# A helical minibinder against a DUF3833 domain-containing protein

The binder covered a largely hydrophobic surface of its target, a DUF3833 domain-containing protein, where strands and neighbouring loops displayed leucine, tryptophan, proline and phenylalanine side chains. All structures and binding effects described here were computed, and experiments would be needed to confirm them.

Target sequence: MTSEPLDLREVFDRPWTGQARVVRPWWLRWVPFVPTGFDFRTEVVPTEDGAIVHDTQTFPDGRVWERTMHGRITGPGRWQMTADDMPGGAEIVVGPDGYAFAYTIWAPVLGPLRLPLRCTDEVRFDSADSLTDTIVFRFLGLHVGTLTMRLRRTAD

Starting binder: SEERKKKAKKMLKKLEENYEELMKEFGGEMSEEQKKLSKEIYEIFKKMIIAPGEYGIDFDFFFF

In silico complex, binder last:
Amino acid sequence: MTSEPLDLREVFDRPWTGQARVVRPWWLRWVPFVPTGFDFRTEVVPTEDGAIVHDTQTFPDGRVWERTMHGRITGPGRWQMTADDMPGGAEIVVGPDGYAFAYTIWAPVLGPLRLPLRCTDEVRFDSADSLTDTIVFRFLGLHVGTLTMRLRRTAD
Amino acid sequence: SEERKKKAKKMLKKLEENYEELMKEFGGEMSEEQKKLSKEIYEIFKKMIIAPGEYGIDFDFFFF
């Protein structure tokens, strides 16, 4: 009964906002520029067979990065996600309290240069209006960063 | 120690395999600058595995 997967289109029926922090291993602090935090907003627009996900990252200097992902429902609690910067896409299997998944993303590493980082991503819903997302980034199999963000569902 | 040497050798082999796999899978989509950056990071990771004390690194921080 309570083991039914969450319906992500119902969960994300309003925008969710919050803050993200990026913590890097101390041995990487001599590598130039990597953002340490940003404001995050996600909006999910349902479609006939899934959803379109619009993500916005706002940095302390005022820069805004936008990202669009496409989700297609492939079965009960199962989604196939695609995006221009995510080669091979990702499959999400949604549980009653969240979901975990893995993917590769062309992420900015040094200024405008992007490299393919392997990510393991875990989303946990702490309540109907609160979630925690933790993303571990790896390059060549080594941990190169952890992003943690807390999002809250916006009110009408 | 002998245990540390064995672990380092294993980690270096895995790192090399990961680098070869990266270049096989993504090298064709990389600019020369991206390839250069990837190689530089790879060489840094090798040095860290070989001589972690020079970087103030505890050997147990390396996970594959």
């Amino acid at each position: 009964m309570t083991s039914e997967p969450l319906d992500l289109r119902e969960v994300f029926d309003r925008p969710w906002t919050g803050q993200a922090r990026v913590v890097r291993p101390w041995w990487l602090r001599w590598v130039p520029f990597v953002p340490t935090g940003f404001d995050f907003r996600t909006e999910v627009v349902p479609t006939e067979d899934g959803a379109i996900v619009h993500d916005t990252q706002t940095f302390p200097d005022g820069r805004v990065w936008e990202r669009t992902m496409h989700g297609r429902i492939t079965g009960p609690g199962r989604w196939q996600m695609t995006a221009d910067d995510m080669p091979g896409g990702a499959e999400i299997v949604v549980g009653p309290d969240g979901y975990a998944f893995a993917y590769t993303i062309w992420a900015p590493v040094l200024g405008p240069l992007r490299l393919p980082l392997r990510c393991t991503d875990e989303v946990r819903f702490d309540s109907a209006d609160s979630l925690t997302d933790t993303i571990v980034f790896r390059f060549l199999g080594l941990h190169v960063g952890t992003l943690t963000m807390r999002l809250r569902r916006t009110a009408d | 120690s002998e245990e540390r040497k064995k672990k380092a050798k294993k980690m270096l082999k895995k790192l090399e395999e990961n680098y070869e796999e990266l270049m096989k899978e993504f090298g064709g989509e990389m600019s020369e600058e991206q390839k250069k950056l990837s190689k530089e990071i790879y060489e840094i990771f090798k040095k860290m595995i070989i001589a972690p004390g020079e970087y103030g690194i505890d050997f147990d921080f390396f996970f594959f």

The binder's first helix lay across target Leu140, Pro116 and Trp106. Its second ran from the target strand carrying Leu113, past Phe139, to Trp27 and Trp30, and its aromatic tail reached target Leu142. This design was the initial running best.

## The two helices and the strand edge

With Asn18Asp/Tyr19Phe/Leu37Asn/Ser38Asp, the binder was predicted to bind far less tightly, and the set was dropped. Binder Leu37 had nestled among target Leu110, Leu113 and Leu115, while binder Asn18 and Tyr19 had held target Leu140. The mutant could not be placed reliably. An amide and a carboxylate facing the leucine cluster would probably have shed water without finding polar partners.

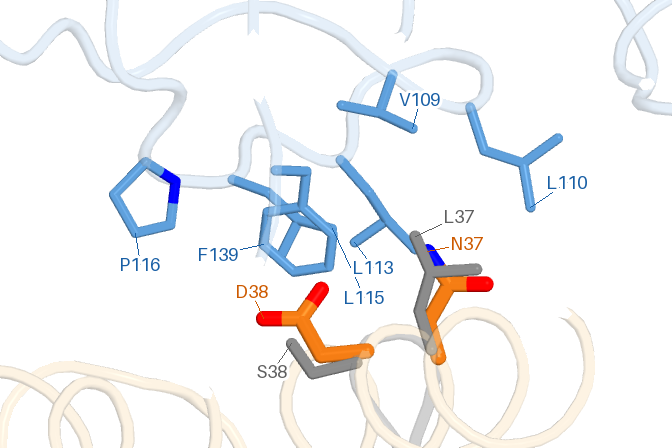
Leu37Asn/Ser38Asp near target Leu110, Leu113, Leu115 and Phe139, with old side chains gray, new ones orange and target residues blue. These views use one predicted model apiece and draw its polar contacts as dashes; some don't hold up in repeat predictions, and the text doesn't count them.

When the binder carried Leu22Ala/Glu33Val/Gln34Pro/Ile41Val, its predicted affinity fell steeply below that of the start. No dependable complex emerged. Binder Gln34 had hydrogen-bonded to the backbone of target Arg114, a bond proline could not reproduce, and proline also tends to break helices. Shortening binder Leu22 and Ile41 may additionally have uncovered target Phe139.

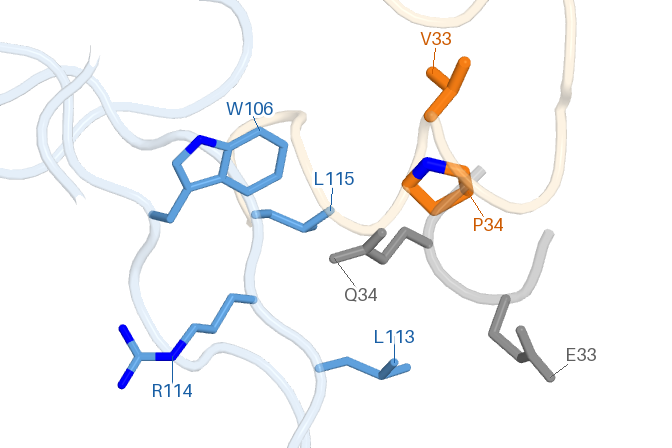
Gln34Pro/Glu33Val beside target Trp106, Leu113, Arg114 and Leu115.

For Phe26Trp/Tyr42Gln/Ile44Pro/Phe45Asp, the computed verdict was strongly unfavorable, and the start stayed in place. Binder Phe45 had sat among target Trp27, Phe139, Leu140 and Leu142, poor surroundings for aspartate. With a proline also entering the second helix and the binding geometry uncertain, the larger ring at binder position 26 could not be judged separately.

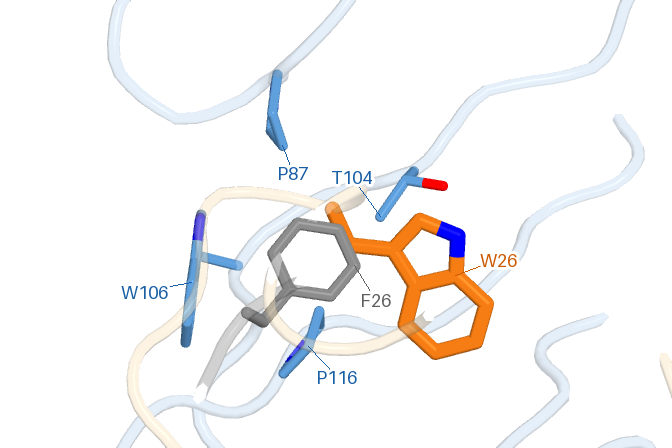
Phe26Trp with target Pro87, Thr104, Trp106 and Pro116.

With Asn18Lys/Tyr19Ile/Gln34Leu/Gly56Val, modelled binding appeared much weaker than for the start. Binder Asn18 and Gln34 had hydrogen-bonded to the target backbone at Leu140 and Arg114, respectively. Such bonds can fix the register of an otherwise greasy interface, so replacing both residues might explain why the mutant had no well-defined position.

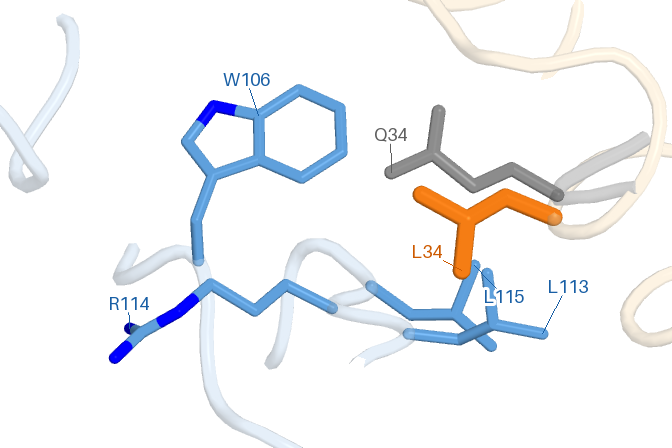
Gln34Leu alongside target Leu113, Arg114 and Leu115.

When the binder carried Gln34Lys/Ile41Met/Phe64Leu, its expected affinity dropped sharply, and the mutations were discarded. The original side chains had engaged the target at the Arg114 backbone, at Phe139, and at Gly141 and Leu142, respectively. Both nonpolar positions stayed nonpolar, and without a trustworthy model the contacts offered no clear explanation.

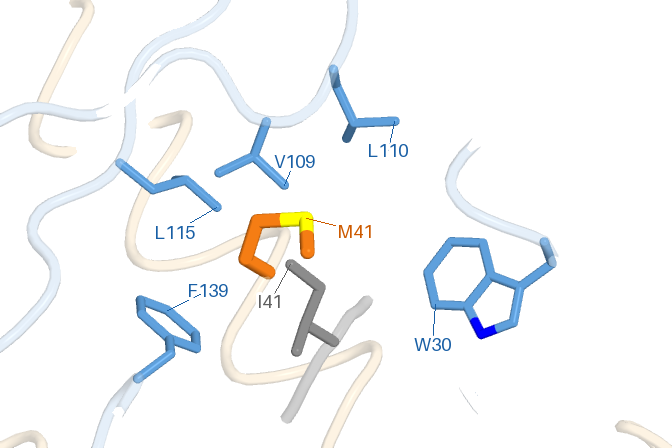
Ile41Met near target Trp30, Leu110, Leu115 and Phe139.

For Phe26Tyr/Ile41Leu/Phe64Gln, the predicted verdict was favorable, and this mutant became the running best. Binder Tyr26 kept target Pro87, Trp106 and Pro116 but gave up Thr104. Binder Leu41 reached target Trp30 as well as Phe139, and binder Gln34 gained contact with target Leu115. In the tail, Gln64 left target Gly141 and Leu142 and only grazed Arg138. Better packing along the second helix was a plausible cause, although no single mutation was isolated.

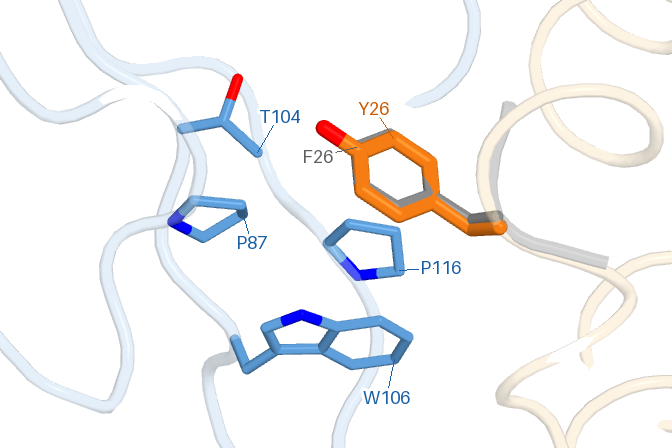
Phe26Tyr beside target Pro87, Thr104, Trp106 and Pro116.

## Around target Phe139 and Leu140

With Leu15Gln/Leu22Met/Tyr42Phe, the binder was predicted to hold the target far less tightly than the new running best. All three original residues had touched target Leu140, and binder Leu22 also met target Pro116 and Phe139. The mutant's placement was uncertain, but a polar glutamine and a more flexible methionine could have loosened this collar.

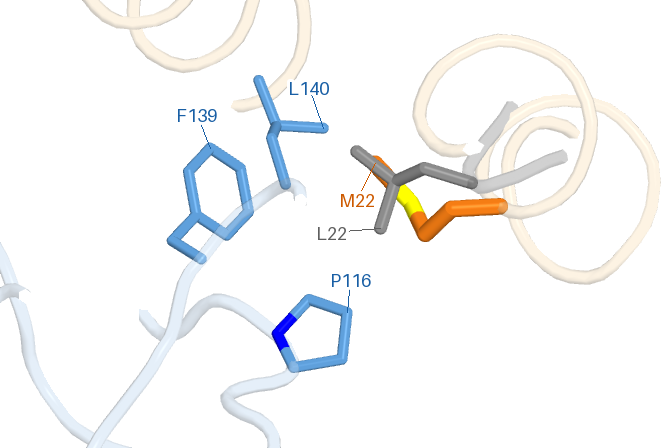
Leu22Met with target Pro116, Phe139 and Leu140.

When the binder carried Tyr19Phe/Glu29Lys/Ile44Lys/Phe62Tyr, its computed affinity fell a long way, and none of the four was kept. These positions had contacted target Leu140, Trp106, Trp30 and Leu142, respectively. No convincing complex resulted. Added polarity beside target Trp30 and Leu142 may have been costly, as may the charge reversal at binder position 29.

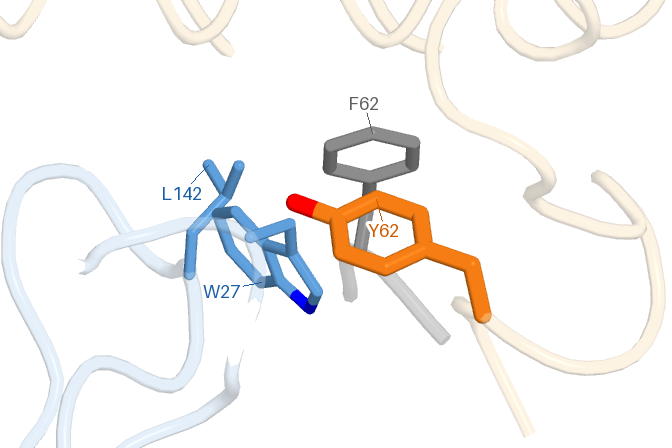
Phe62Tyr near target Trp27 and Leu142.

For Glu29Asn/Met30Tyr/Leu41Lys/Ile57Met, the modelled verdict was heavily unfavorable against the running best. Binder Leu41 had bridged target Trp30 and Phe139, so lysine would probably have buried a charge between them. A rigid ring also replaced binder Met30 next to target Pro116. No reliable structure was available to distinguish these possibilities.

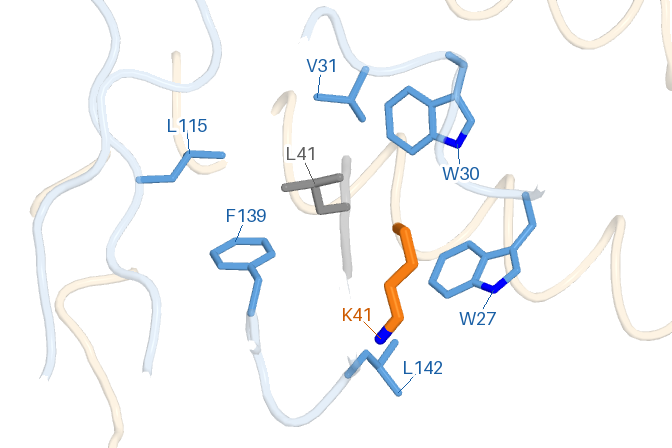
Leu41Lys amid target Trp27, Trp30, Leu115 and Phe139.

With Leu22Ser/Glu33Asp/Leu41Ile/Phe63Lys, predicted binding was much looser, and the set was rejected. The binder found no clear orientation. Serine was presumably too small and polar to replace binder Leu22 against target Pro116, Phe139 and Leu140. The mutant also removed a tail ring from target Gly141 and Leu142, so it was no clean test of returning binder position 41 to isoleucine.

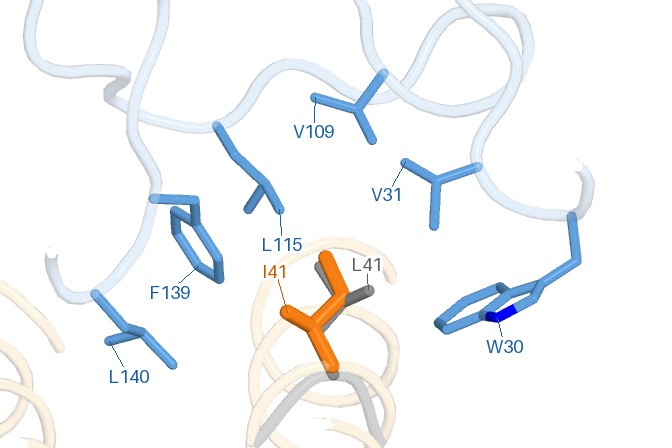
Leu41Ile near target Trp30, Leu115 and Phe139.

When the binder carried Leu22Ile/Glu29Ile/Met48Phe/Phe61Leu, its expected affinity sank well below the running best. Every new side chain was hydrophobic, yet the complex was poorly defined, which suggested that shape mattered too. Isoleucine branches closer to the backbone than binder Leu22 did, while changing binder Met48 and Phe61 reshaped the surface that had met target Trp27.

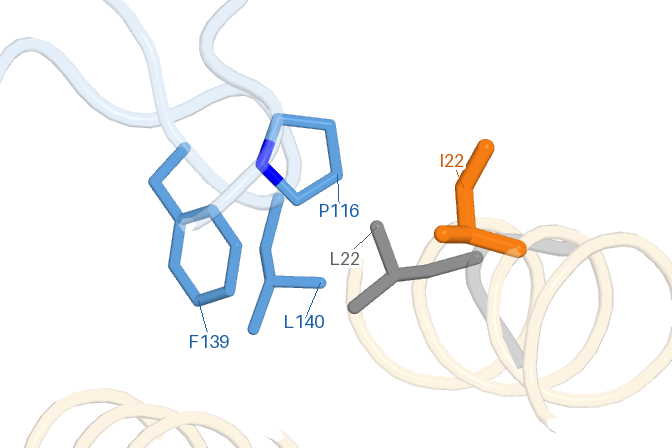
Leu22Ile beside target Pro116, Phe139 and Leu140.

## The target's tryptophans and the surface between them

For Leu15Gln/Tyr26Arg/Tyr55Phe/Ile57Glu, the computed verdict was strongly unfavorable, leaving the running best unchanged. Binder Tyr26 had rested against target Pro87, Trp106 and Pro116, rings that make natural partners for an aromatic side chain. Binder Leu15 and Ile57 had covered target Leu140 and Trp27. Making all three polar or charged probably contributed to the lack of a credible binding mode.

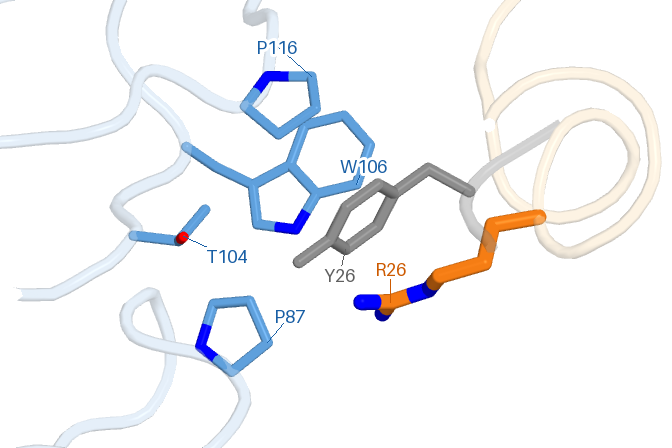
Tyr26Arg among target Pro87, Thr104, Trp106 and Pro116.

With Leu22Phe/Ile44Met/Phe45Tyr/Gln64His, the binder was predicted to bind less tightly, a more moderate loss, and the set was not retained. Binder Phe22 kept the leucine's partners, binder Met44 exchanged target Trp30 for Leu28 and Val31, and binder Tyr45 added target Trp27. Elsewhere, binder Tyr26 lost target Pro87, and binder Met30 moved from target Pro116 to Trp106. The bulkier Phe22 may have displaced these neighbours.

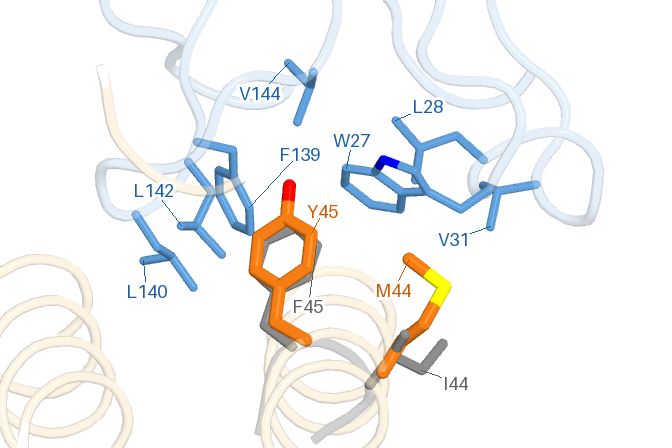
Phe45Tyr/Ile44Met with target Trp27, Leu28, Val31, Phe139 and Leu142.

When the binder carried Ser38Leu/Ile44Tyr/Gly56Arg/Phe62Tyr, its modelled affinity fell far below the running best. Binder Leu38 reached target Trp106, Pro116 and Phe139, and binder Tyr44 hydrogen-bonded to target Trp30, but the whole binder shifted. Its Leu22 lost target Phe139, its Tyr26 and Met30 lost target Pro116, and its Arg56 sat near the like charge of target Arg29. Leucine at position 38 may have acted as a wedge, making contacts at the expense of established ones.

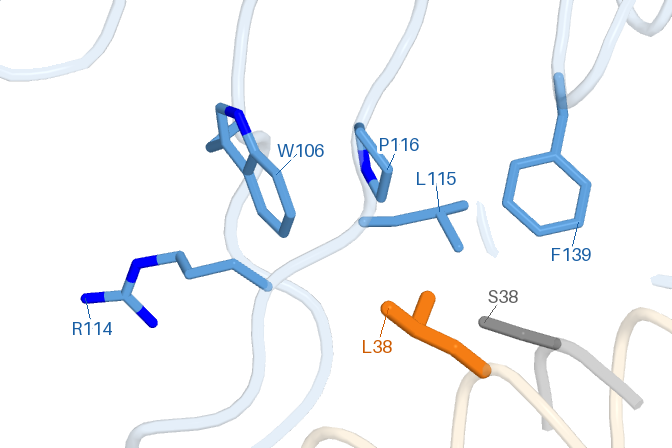
Ser38Leu near target Trp106, Leu115, Pro116 and Phe139.

For Glu33Asp/Leu37Asn/Leu41Val/Tyr55Phe, the predicted verdict was very unfavorable, and the running best stood. Binder Glu33, Leu37 and Leu41 had formed a stripe along the second helix, with Leu37 meeting target Val109, Leu110, Leu113 and Leu115. The new contacts could not be assigned, but shortening the stripe and making its centre polar probably left that surface poorly covered.

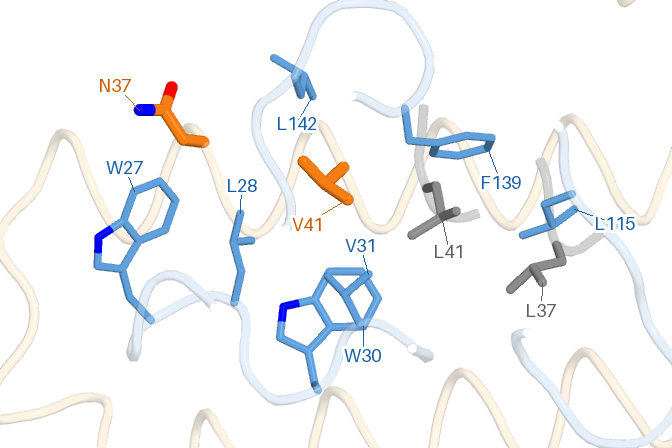
Leu41Val/Leu37Asn with target Trp27, Trp30, Leu115 and Phe139.

With Ser38Ala/Phe45Met/Phe62Met/Phe63Thr, the binder was predicted to bind more tightly and became the running best. Binder Ala38 settled against target Leu115, which serine had only brushed. Binder Met45 kept target Phe139, Leu140 and Leu142 and added Trp27. The mutated tail residues largely let go, and binder Gln34 lost target Leu115, while binder Leu15 gained target Leu142 and binder Met30 regained target Trp106. Alanine's preference for helices and methionine's adaptable shape could both have helped.

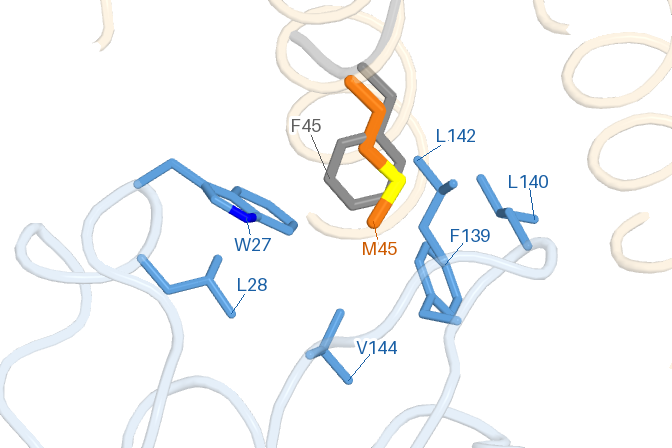
Phe45Met among target Trp27, Phe139, Leu140 and Leu142.

When this binder carried Glu29Met/Met30Phe/Met45Val, its computed affinity dropped steeply, and the mutations were set aside. No secure placement was found. Valine, short and less comfortable in a helix, probably could not span target Trp27 and Leu140 as binder Met45 had. The other two mutations altered side chains lying against target Trp106 and may have shared responsibility.

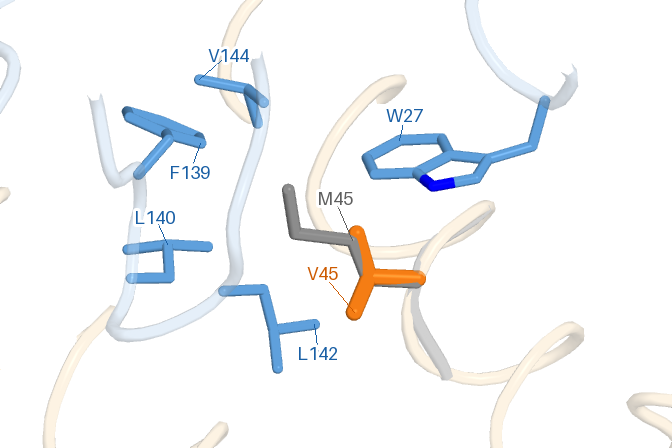
Met45Val near target Trp27, Phe139, Leu140 and Leu142.

For Leu15Asn/Tyr26His/Tyr42Ile/Met62Phe, the modelled verdict was strongly unfavorable, and the running best was retained. Binder Leu15 and Tyr42 had both contacted target Leu140, where asparagine would offer little nonpolar surface. Histidine likewise presented a smaller, more polar ring to target Pro87, Trp106 and Pro116. Both patches may have suffered, though the structure was too uncertain to tell.

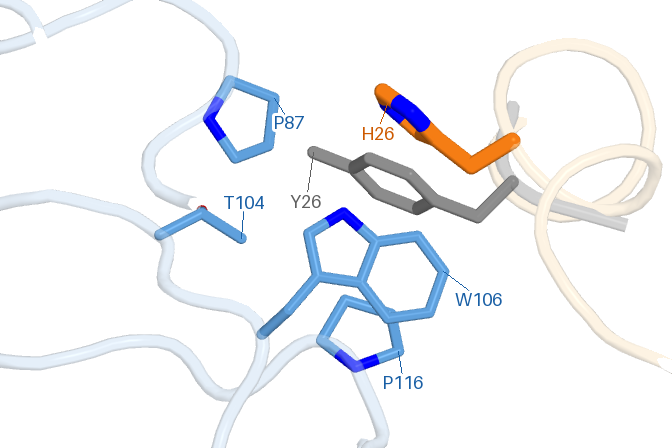
Tyr26His beside target Pro87, Thr104, Trp106 and Pro116.

## The whole interface

The best design overall carried Phe26Tyr/Ser38Ala/Ile41Leu/Phe45Met/Phe62Met/Phe63Thr/Phe64Gln. Its predicted binding was far better than that of the start, and its interface was modelled with confidence.

Final binder: SEERKKKAKKMLKKLEENYEELMKEYGGEMSEEQKKLAKELYEIMKKMIIAPGEYGIDFDFMTQ

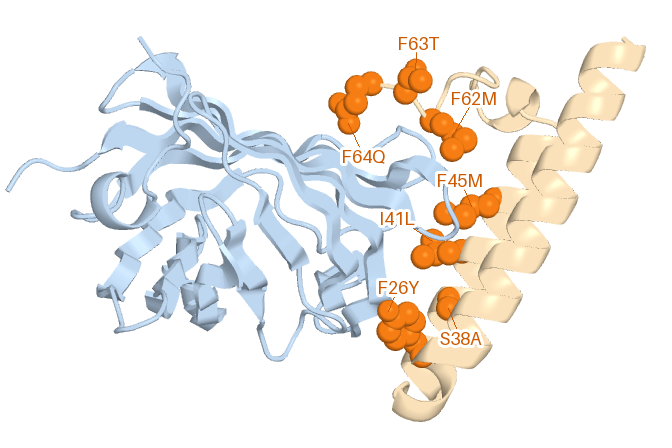
The whole final complex, with the target pale blue, the binder pale orange and side chains that differ from the start as orange spheres.

Because mutations always came in groups, the preferences of single positions remained inferences. On the binder's first helix, the predictions favored Leu15, Tyr19 and Leu22 around target Leu140, with leucine retained at 22 over smaller, larger and differently shaped alternatives. At binder position 26 they favored tyrosine or the original phenylalanine against target Pro87, Trp106 and Pro116, supported by binder Met30. Binder Asn18 and Gln34 supplied amides for hydrogen bonds to the target backbone.

On the second helix, the predictions favored binder Leu37 in the target's leucine cluster, a small alanine at 38 against target Leu115, leucine at 41 on target Phe139, and a flexible methionine at 45 between target Trp27 and Leu142. Binder Ile44 and Met48 covered target Trp30 and Trp27, whereas the tail phenylalanines at 62 to 64 appeared replaceable. The predictions argued against helical prolines, bulk at binder position 38, and charged or strongly polar side chains at 15, 22, 37, 41 and 45. Above all, they favored a continuous nonpolar face with each side chain sized to its site.